# Antibody variants against a DUF3168 domain-containing protein

The target was a DUF3168 domain-containing protein from Xenorhabdus.

Target sequence: MTDGDLFTLLVPVLPGRVFPYLIPQTERKTAAPWCVFSTYSIYTDVLSGQSVKMTRVQIDAYAPGLDDADRICGDAFSAIKTLQPFEVERENSYENDTGLYRATVEFKIYS

Starting antibody Fv, numbered sequentially along its heavy and light chains: VH: QVQLVQSGAEVKKPGASVKVSCKAFGYTSLYNFMHWVRQAPGQGLEWVGWIFLKFGAANYAQKFQGRVTMTRDTSISTAYMELSRLRSDDTAVYYCARSEFTDNIMAIWGQGTMVTVSS VL: DIQMTQSPSSVSASVGDRVTIACRASESRYIQANWYQQRPGKAPQLLIYATDYLESGVPSRFSGSGSGTDFTLTINSLQPEDFATYYCQQSFLLPETFGGGTKLEIK

Co-folded model of the target and the binder:
């Protein structure tokens, strides 16, 4: 599973407003709502001598309203369920600097 | 400045397929969507679908699901739309249009390709 | 699917007139409207994006407004080149959808 695979699953949730890691600068201002995702992979050798890849994924949805942020985050999680996520955690927060709510889902997948 | 140039007009019989090309000229990022939008004679605009040029991922309007395939060849800056099992109500001008992934605004359009389906 | 309902379907006006075209989205969930002009035999051209932002190179007599489900394109002091068909569109949810169009004709 690559960042491109994750983008492909997520972009229909919020067309033109899904970004890997950070929002790029552009001539046209990107307005909320938007969605950011990030990944981190660990390769672990097990007692059998096999290497196991585990990827940690974080998806953050930002919106002026909490209900919208939460809905987008839920839709984003639904879009990636085919990856068979486990150890799923949800958290909502408020970002004072931007005045936006943030809904976060974190999970793990085996590739 | 980016310019989009499409392949020429096509005349097809019902049941056939058509493949329209759209070549980009000028500097451009692969972090763009190429949309396809059609317009039947005397009618309005209808979104067919899009492809994200970097990854080749496509999404189609439900009406076209199963009959349309969008692809691209990044080495020649060209996107393609193939529509199969053509019928007379597929007669339309087919436009390609490009948007940046950050705003999804179709700011740059090709000249259109007339596809005529007649027996 | 989000339906974009445009009215009127056609309008007759004279050079110098002010014209307002309405567009309504079937849902209000963070939808914004884009507006396109299409002259006969030509590809659509972007006029307004994100409800009220004027595209670079578009004359200032064009403006957009709206919120929720209701959006408006206004053309002040019509010029001969403004007689065309106008489409609203949303690109915030898939499938992307256009209004049915408004044909602006010379009176």
């Amino acid at each position: 599973m690559t960042d491109g695979d994750l983008f492909t699953l997520l972009v229909p949730v919020l067309p033109g407003r899904v970004f890997p890691y950070l929002i790029p600068q552009t001539e046209r201002k990107t307005a909320a709502p938007w969605c950011v995702f990030s990944t981190y992979s660990i390769y672990t050798d097990v007692l059998s001598g096999q290497s196991v890849k585990m990827t940690r994924v974080q998806i953050d949805a930002y919106a002026p309203g909490l209900d919208d942020a939460d809905r987008i985050c839920g839709d984003a999680f639904s879009a990636i369920k085919t990856l068979q996520p486990f150890e799923v955690e949800r958290e909502n927060s408020y970002e004072n600097d931007t005045g936006l709510y943030r809904a976060t889902v974190e999970f793990k997948i085996y590739s | 400045q980016v310019q989009l140039v499409q392949s020429g007009a096509e005349v097809k019989k019902p049941g056939a397929s058509v493949k329209v090309s759209c070549k980009a000229f000028g500097y451009t990022s692969l972090y763009n969507f190429m949309h396809w939008v059609r317009q039947a004679p005397g009618q309005g605009l209808e979104w067919v679908g899009w492809i994200f040029l970097k990854f080749g991922a496509a999404n189609y309007a439900q009406k076209f699901q199963g009959r349309v395939t969008m692809t691209r060849d990044t080495s020649i800056s060209t996107a393609y739309m193939e529509l199969s099992r053509l019928r007379s109500d597929d007669t339309a001008v087919y436009y390609c249009a490009r948007s940046e992934f950050t705003d999804n605004i179709m700011a740059i359009w090709g000249q259109g390709t007339m596809v005529t389906v007649s027996s | 699917d989000i339906q974009m309902t445009q009215s009127p379907s056609s309008v007759s006006a004279s050079v110098g007139d002010r014209v307002t075209i309405a567009c309504r989205a079937s849902e209000s969930r963070y939808i914004q409207a884009n507006w396109y002009q299409q002259r006969p035999g030509k590809a659509p051209q972007l006029l307004i994006y994100a409800t009220d932002y004027l595209e670079s190179g578009v004359p200032s007599r064009f403006s957009g407004s709206g919120s929720g489900t209701d959006f408006t394109l206004t053309i002040n002091s019509l010029q001969p080149e403004d007689f065309a068909t106008y489409y609203c569109q949303q690109s915030f949810l898939l499938p992307e959808t256009f209004g049915g169009g408004t044909k602006l004709e010379i009176k």

All structures and binding outcomes here were computed, and none was measured.

## Isoleucine in place of light Phe92

Light Phe92, in CDR-L3, rested against target Arg17. With isoleucine there, predicted affinity rose, and the candidate became the working design. Isoleucine kept the contact and light Gln32 gained a hydrogen bond to the same arginine, perhaps because the smaller side chain left it room.

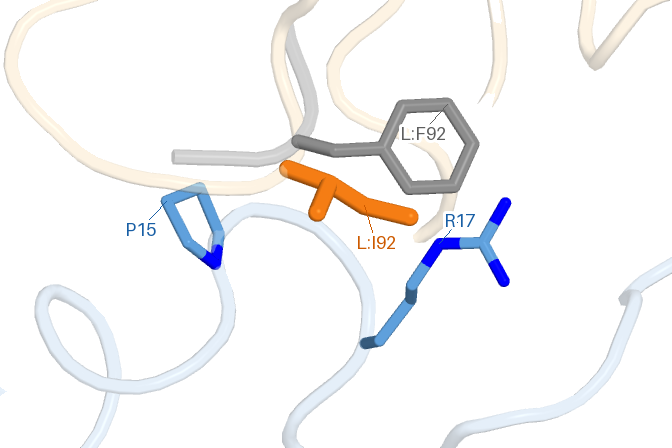
Isoleucine (orange) in place of light Phe92 (gray), with target Pro15 and Arg17 (blue). Throughout, dashed lines are the polar contacts of just the one model drawn; the text follows the consensus of the predictions, so the two can differ.

## Leucine in place of heavy Phe52 and methionine in place of heavy Thr102

Heavy Phe52 in CDR-H2 touched target Phe7, while heavy Thr102 in CDR-H3 met target Phe19, Pro24 and Thr26. The candidate ranked higher, and both swaps were kept. Leucine stayed on target Phe7. The longer methionine reached target Phe7, Phe19, Pro24 and Glu27, with a backbone hydrogen bond to the last. Either swap could have improved the nonpolar fit.

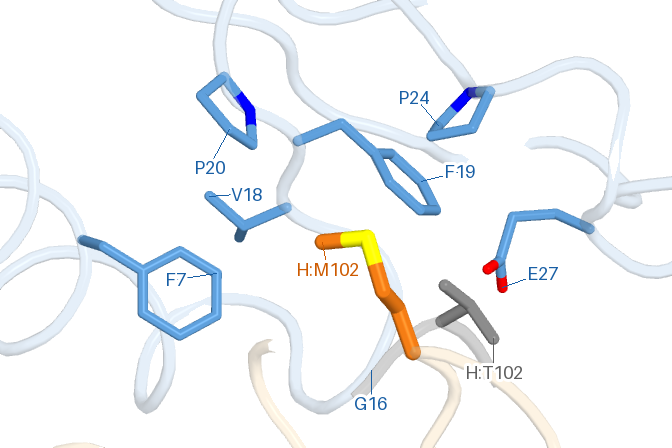
Methionine in place of heavy Thr102, with target Phe7, Phe19, Pro24 and Glu27.

## Threonine in place of heavy Met102

This swap removed the methionine that spanned target Phe7, Phe19, Pro24 and Glu27. Predicted affinity was about level, and the working design kept methionine. Threonine resumed its earlier contacts, and heavy Phe101 regained target Phe7. The preceding gain therefore probably came from heavy Leu52.

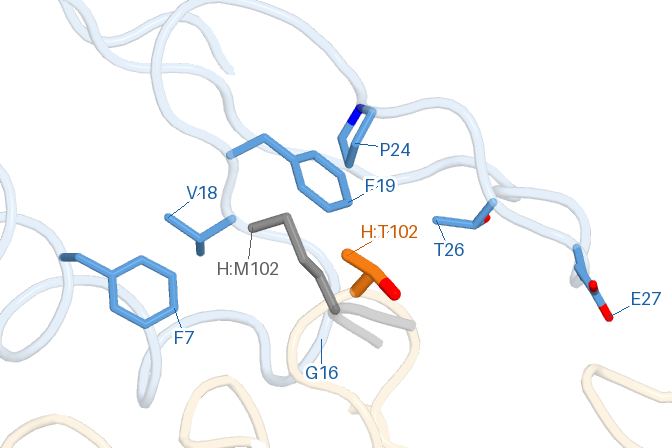
Threonine in place of heavy Met102, with target Phe19, Pro24 and Thr26.

## Phenylalanine in place of light Ile92 and threonine in place of light Leu94

In CDR-L3, light Ile92 lay against target Arg17, and light Leu94 covered target Pro12 and Pro15. Predicted affinity fell sharply, and neither swap was kept. Phenylalanine still met the arginine, but threonine only grazed target Pro15. Lost nonpolar cover of the prolines may have compounded the cost of giving up isoleucine.

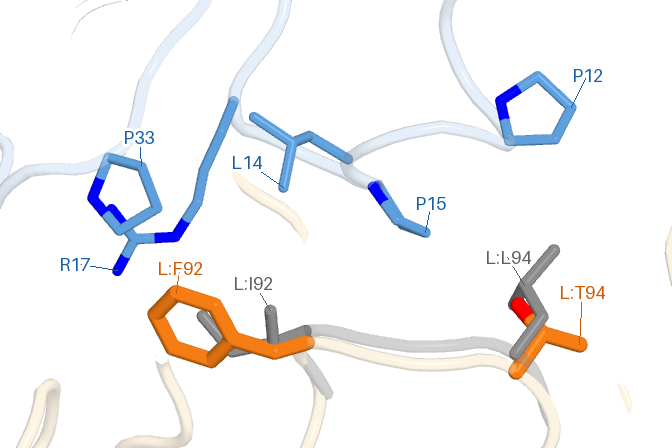
Phenylalanine and threonine in place of light Ile92 and Leu94, with target Pro12, Pro15 and Arg17.

## Valine in place of heavy Phe33 and arginine in place of light Tyr49

Heavy Phe33 in CDR-H1 contacted target Val11 and Gly16, and light Tyr49 in the framework lay against target Arg28. The candidate ranked far lower and was dropped. It could not be placed reliably on the target. Losing both rings and setting a positive charge near target Arg28 were plausible causes.

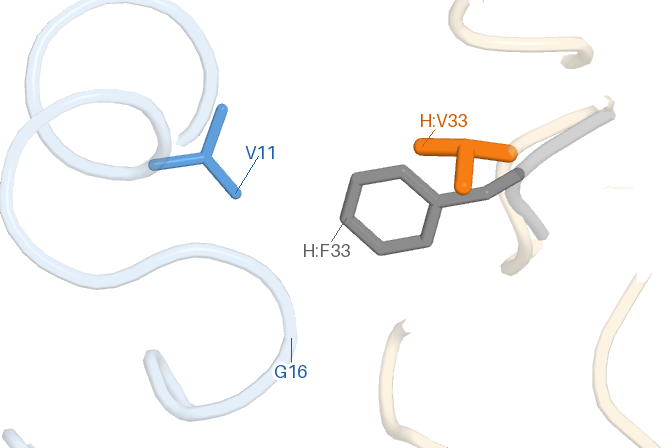
Valine in place of heavy Phe33, overlaid on the earlier pose, with target Val11 and Gly16.

## Leucine and valine in place of heavy Tyr31 and Phe55; aspartate and phenylalanine in place of light Ser91 and Leu94

Heavy Tyr31 and Phe55 both touched target Phe7, the latter also reaching target Gly4. Light Ser91 grazed target Pro15, and light Leu94 covered target Pro12 and Pro15. Predicted affinity fell steeply, so the working design stood. Heavy Leu31 had no stable contact, and the other new residues only brushed the target. Looser packing on both the target helix and the prolines probably contributed.

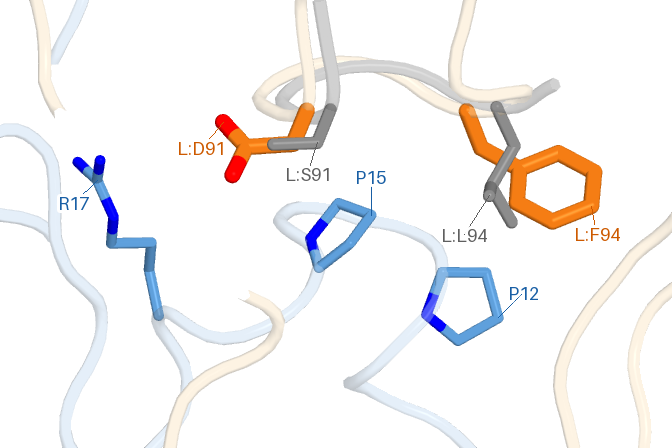
Phenylalanine and aspartate in place of light Leu94 and Ser91, with target Pro12, Pro15 and Arg17.

## Phenylalanine in place of heavy Leu52

Heavy Leu52 sat against target Phe7. Restoring the ring alone ranked far lower, and leucine stayed. Phenylalanine touched the same residue, but heavy Met102 lost its packing and hydrogen bond with target Glu27. In this pose, the bulkier ring may have displaced the methionine, which also reached target Phe7.

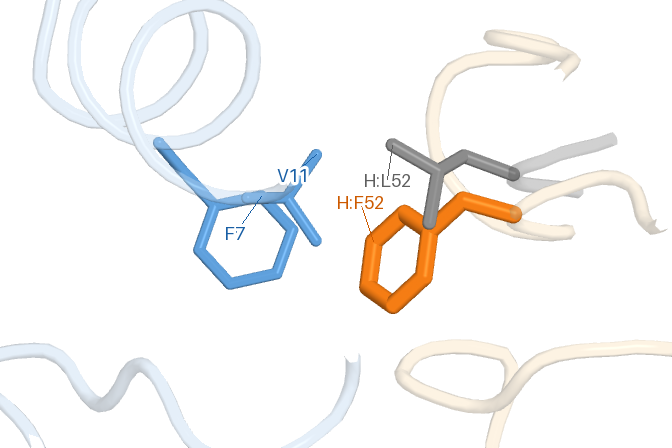
Phenylalanine in place of heavy Leu52, with target Phe7 and Val11.

## Threonine, tyrosine and alanine in place of heavy Phe55, Ser99 and Met102; valine in place of light Leu94

Heavy Phe55 met target Gly4 and Phe7, heavy Ser99 grazed target Arg28, and heavy Met102 spanned target Phe7, Phe19, Pro24 and Glu27. Light Leu94 covered target Pro12 and Pro15. A large fall in predicted affinity ruled the candidate out. No dependable pose emerged, possibly because several nonpolar side chains shrank at once.

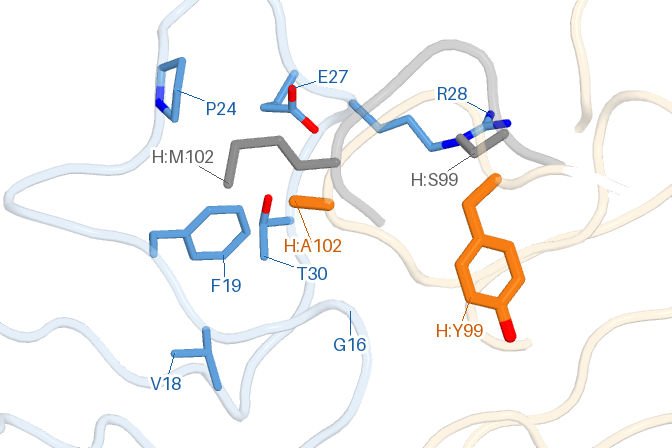
Alanine and tyrosine in place of heavy Met102 and Ser99, overlaid on the earlier pose, with target Phe19, Glu27 and Arg28.

## Leucine, tyrosine and arginine in place of heavy Phe33, Phe55 and Ile105; leucine in place of light Tyr49

Heavy Phe33 touched target Val11 and Gly16, and heavy Phe55 touched target Gly4 and Phe7. Heavy Ile105 and light Tyr49 both lay against target Arg28. This candidate ranked far lower and was set aside. Its pose was uncertain, so contacts could not explain the result, although the new arginine may have repelled target Arg28.

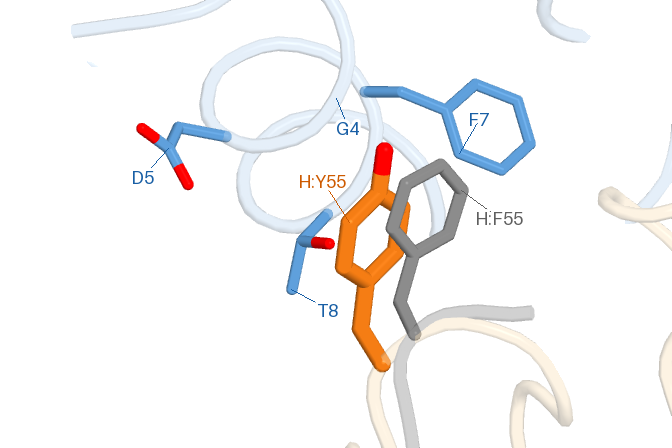
Tyrosine in place of heavy Phe55, with target Gly4, Asp5, Phe7 and Thr8.

## Isoleucine and arginine in place of heavy Phe55 and Ser99; valine and lysine in place of light Ile92 and Leu94

Heavy Phe55 lay on target Gly4 and Phe7, and heavy Ser99 brushed target Arg28. Light Ile92 met target Arg17, and light Leu94 met target Pro12 and Pro15. Predicted affinity fell far below that of the working design, which was retained. The complex had no reliable arrangement. Added positive charges may have been poorly suited to sites beside an arginine and nonpolar prolines.

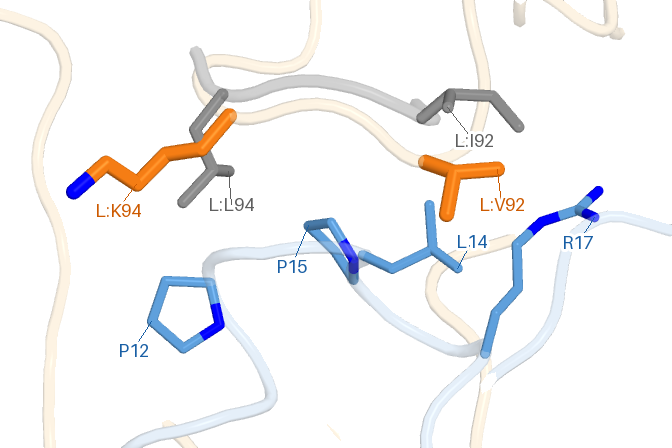
Valine and lysine in place of light Ile92 and Leu94, overlaid on the earlier pose, with target Pro12, Pro15 and Arg17.

## Phenylalanine and glycine in place of heavy Leu52 and Phe101; phenylalanine and threonine in place of light Ile92 and Leu94

Heavy Leu52 touched target Phe7, and heavy Phe101 in CDR-H3 lay along target Thr26, Glu27 and Arg28. Light Ile92 met target Arg17, and light Leu94 covered target Pro12 and Pro15. Predicted affinity rose, and all four swaps entered the working design.

The pose shifted. Heavy Gly101 only skimmed target Ile23 and Thr26, while heavy Phe52 contacted target Phe7 and Pro20. Light Phe92 spread over target Leu14, Arg17 and Pro33, and light Thr94 hydrogen-bonded to the backbone of target Pro15 through its side chain and backbone. Heavy Phe33 and Trp50 gained target Phe19 and Phe7, respectively.

Three of these swaps had appeared in candidates that ranked far lower. Removing the heavy Phe101 ring may have allowed a pose that suited them, but glycine was never tested alone.

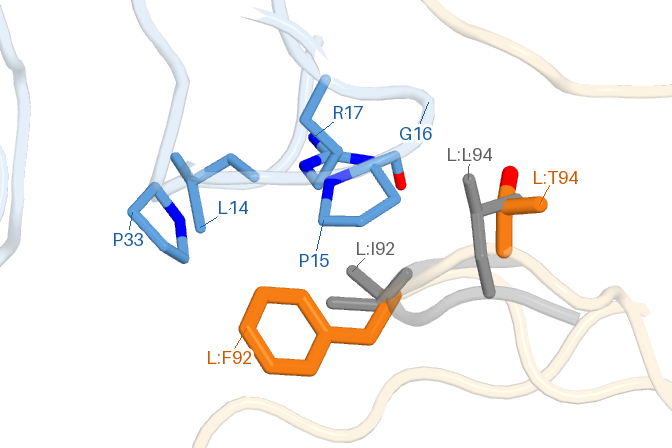
Phenylalanine and threonine in place of light Ile92 and Leu94, with the old binder overlaid on the new pose beside target Leu14, Pro15, Arg17 and Pro33.

## Arginine in place of heavy Tyr31 and valine in place of light Tyr49

Heavy Tyr31 now rested on target Pro20 and Ile23, and light Tyr49 on target Arg28 and Lys29. The candidate ranked lower and was not kept. Arginine retained only target Pro20, and valine scarcely reached target Lys29. The broad tyrosine rings probably covered these side chains better.

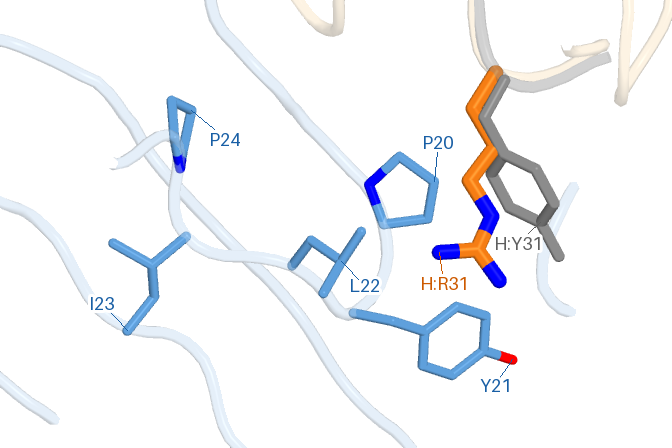
Arginine in place of heavy Tyr31, with target Pro20 and Ile23.

## Glutamine in place of heavy Tyr31 and proline in place of heavy Phe33

In CDR-H1, heavy Tyr31 contacted target Pro20 and Ile23, and heavy Phe33 contacted target Gly16 and Phe19. Predicted affinity fell sharply, and both swaps were discarded. No trustworthy pose was obtained. Besides the loss of aromatic surface, proline may have distorted the loop's backbone.

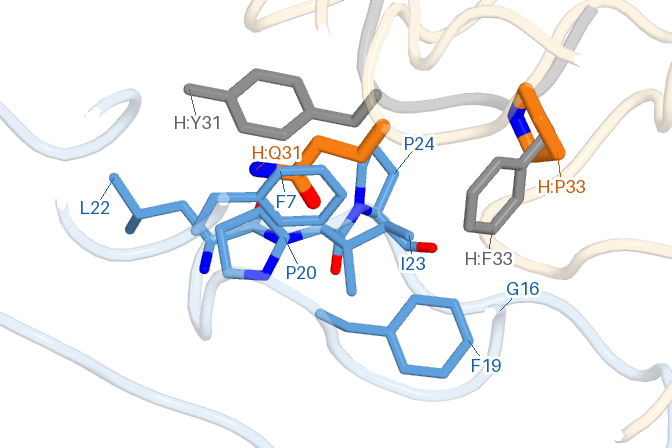
Glutamine and proline in place of heavy Tyr31 and Phe33, overlaid on the earlier pose, with target Gly16, Phe19, Pro20 and Ile23.

## Arginines in place of light Gln32 and Leu93

Light Gln32 in CDR-L1 grazed target Ala31, while light Leu93 in CDR-L3 sat on target Leu14 and Pro15. The pair ranked lower, leaving the working design unchanged. Light Arg32 still only grazed the alanine, and light Arg93 held no lasting contact. Loss of the leucine's hydrophobic packing seemed the likelier cause.

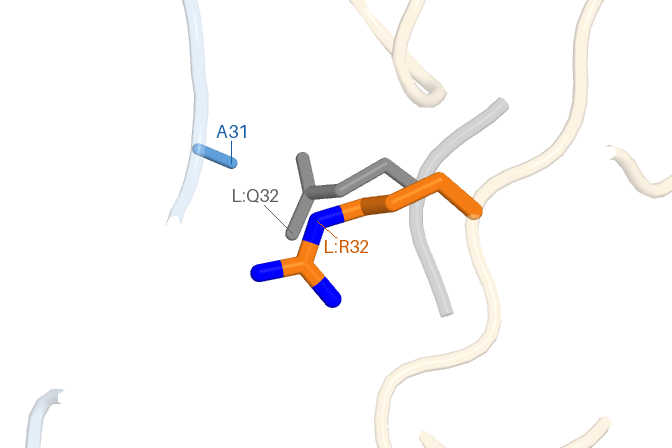
Arginine in place of light Gln32, with target Ala31.

## Tryptophan in place of light Tyr53

Light Tyr53, in CDR-L2, lay against target Lys29. Predicted affinity hardly moved, and tyrosine stayed. Tryptophan made the same contact, suggesting that a larger ring had little more to engage there.

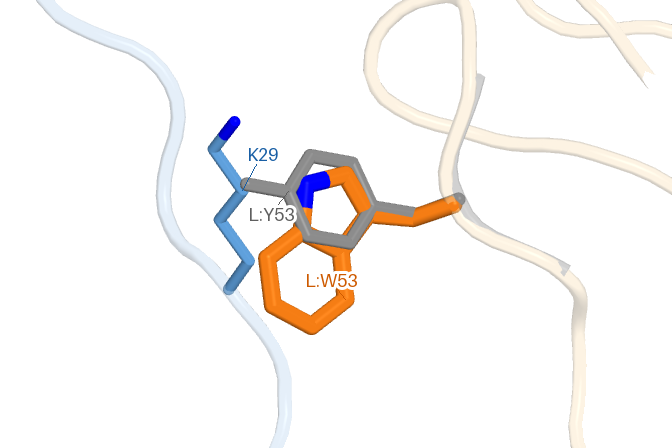
Tryptophan in place of light Tyr53, with target Lys29.

## Valine in place of heavy Met102 and serine in place of light Tyr53

Heavy Met102 touched target Phe19 and Trp34 and made a backbone hydrogen bond to target Thr30. Light Tyr53 rested on target Lys29. The candidate ranked higher and became the working design. Valine nestled among target Arg17, Phe19, Ile23 and Thr30, while serine only brushed the lysine. Heavy Asp103 gained a hydrogen bond to the backbone of target Ala31, and heavy Phe52 reached target Phe19. The compact valine may have let CDR-H3 sit closer, though neither swap was isolated.

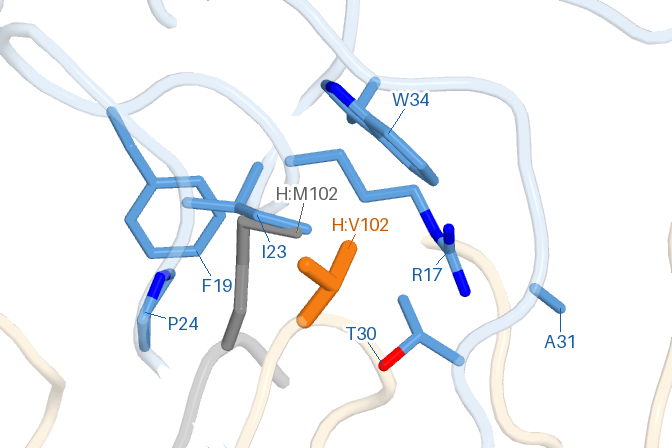
Valine in place of heavy Met102, with the old binder overlaid on the new pose beside target Arg17, Phe19, Ile23 and Thr30.

## Tryptophan in place of heavy Phe55 and proline in place of light Phe92

Heavy Phe55 covered target Asp3, Gly4, Phe7 and Pro20. Light Phe92 contacted target Arg17 and Pro33, with a backbone hydrogen bond to the arginine. A steep fall in predicted affinity followed, and neither swap was retained. The pose moved, and although tryptophan kept the same partners, proline lost the hydrogen bond and target Pro33. Its constrained backbone may have been responsible, but tryptophan's bulk could also have contributed.

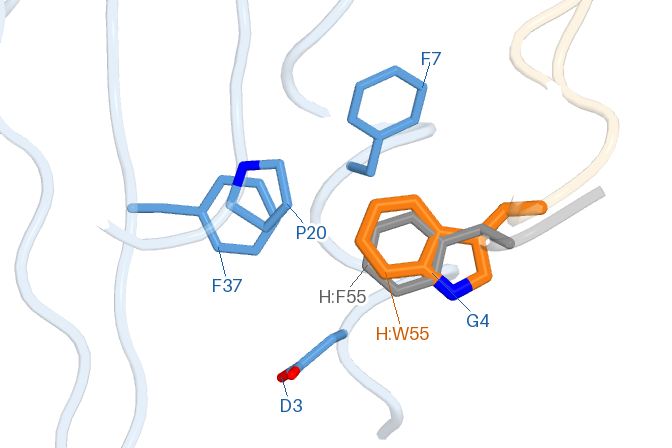
Tryptophan in place of heavy Phe55, with target Asp3, Gly4, Phe7 and Pro20.

## Tyrosine in place of light Arg29

Light Arg29, in CDR-L1, formed a salt bridge with target Asp68 but sat near the like charge of target Arg71. The candidate ranked about the same, and arginine was kept. Tyrosine hydrogen-bonded to both target residues. Those bonds and the relief of repulsion may have offset the lost salt bridge.

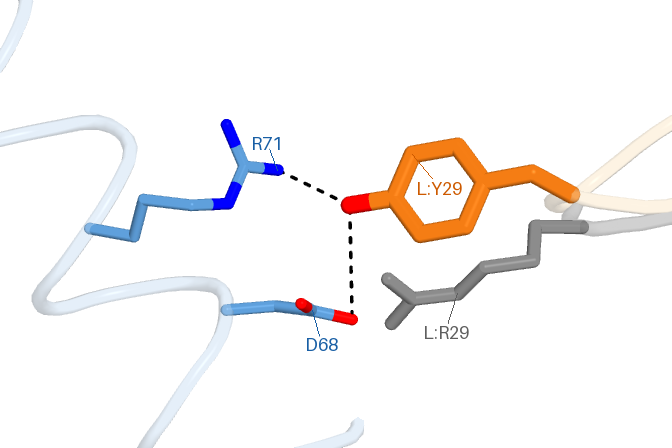
Tyrosine in place of light Arg29, with target Asp68 and Arg71.

## The final design and what the predictions favored

The best design overall was the candidate that introduced heavy Val102 and light Ser53. It ranked far higher than the start, with a confidently predicted interface. Its net swaps were glycine in place of heavy Phe101, valine in place of heavy Thr102, serine in place of light Tyr53 and threonine in place of light Leu94.

Final sequences: VH: QVQLVQSGAEVKKPGASVKVSCKAFGYTSLYNFMHWVRQAPGQGLEWVGWIFLKFGAANYAQKFQGRVTMTRDTSISTAYMELSRLRSDDTAVYYCARSEGVDNIMAIWGQGTMVTVSS VL: DIQMTQSPSSVSASVGDRVTIACRASESRYIQANWYQQRPGKAPQLLIYATDSLESGVPSRFSGSGSGTDFTLTINSLQPEDFATYYCQQSFLTPETFGGGTKLEIK

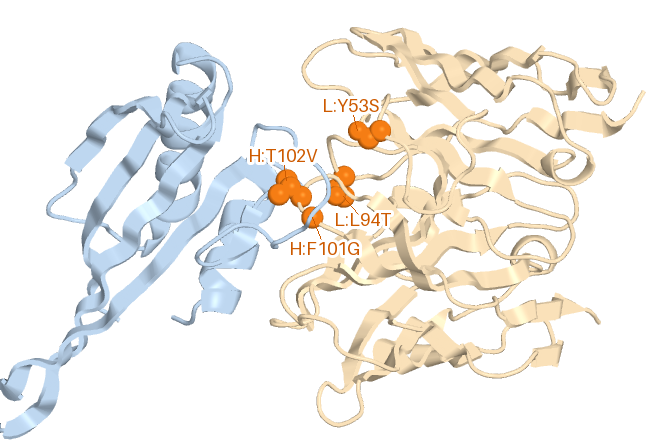
The final complex, with the target pale blue, the binder pale orange and side chains that differ from the start as orange spheres.

The predictions favored aromatic side chains at heavy 31, 33, 50, 52 and 55 over the nonpolar surface around target Phe7, Phe19 and Pro20, together with glycine at heavy 101 and a compact hydrophobic residue at heavy 102. Along the target loop from Leu14 to Arg17, they favored phenylalanine at light 92, leucine at light 93 and a hydrogen-bonding threonine at light 94. These preferences depended on context: with heavy Phe101 present, candidates with aliphatic residues at heavy 52, light 92 and light 94 ranked higher.

In the favored model, acidic residues met the target's basic loops. Heavy Asp103 paired with target Arg17, heavy Glu100 and light Glu55 with target Arg28, and light Asp52 with target Lys29. Light Tyr49 also lay against target Arg28, while light Arg29 and Tyr30 engaged target Asp68.

The predictions disfavored candidates that added positive charge, stripped the rings from heavy 31, 33 or 55 or light 49, or put proline at heavy 33 or light 92. Those swaps always came with others, so their individual costs remained uncertain.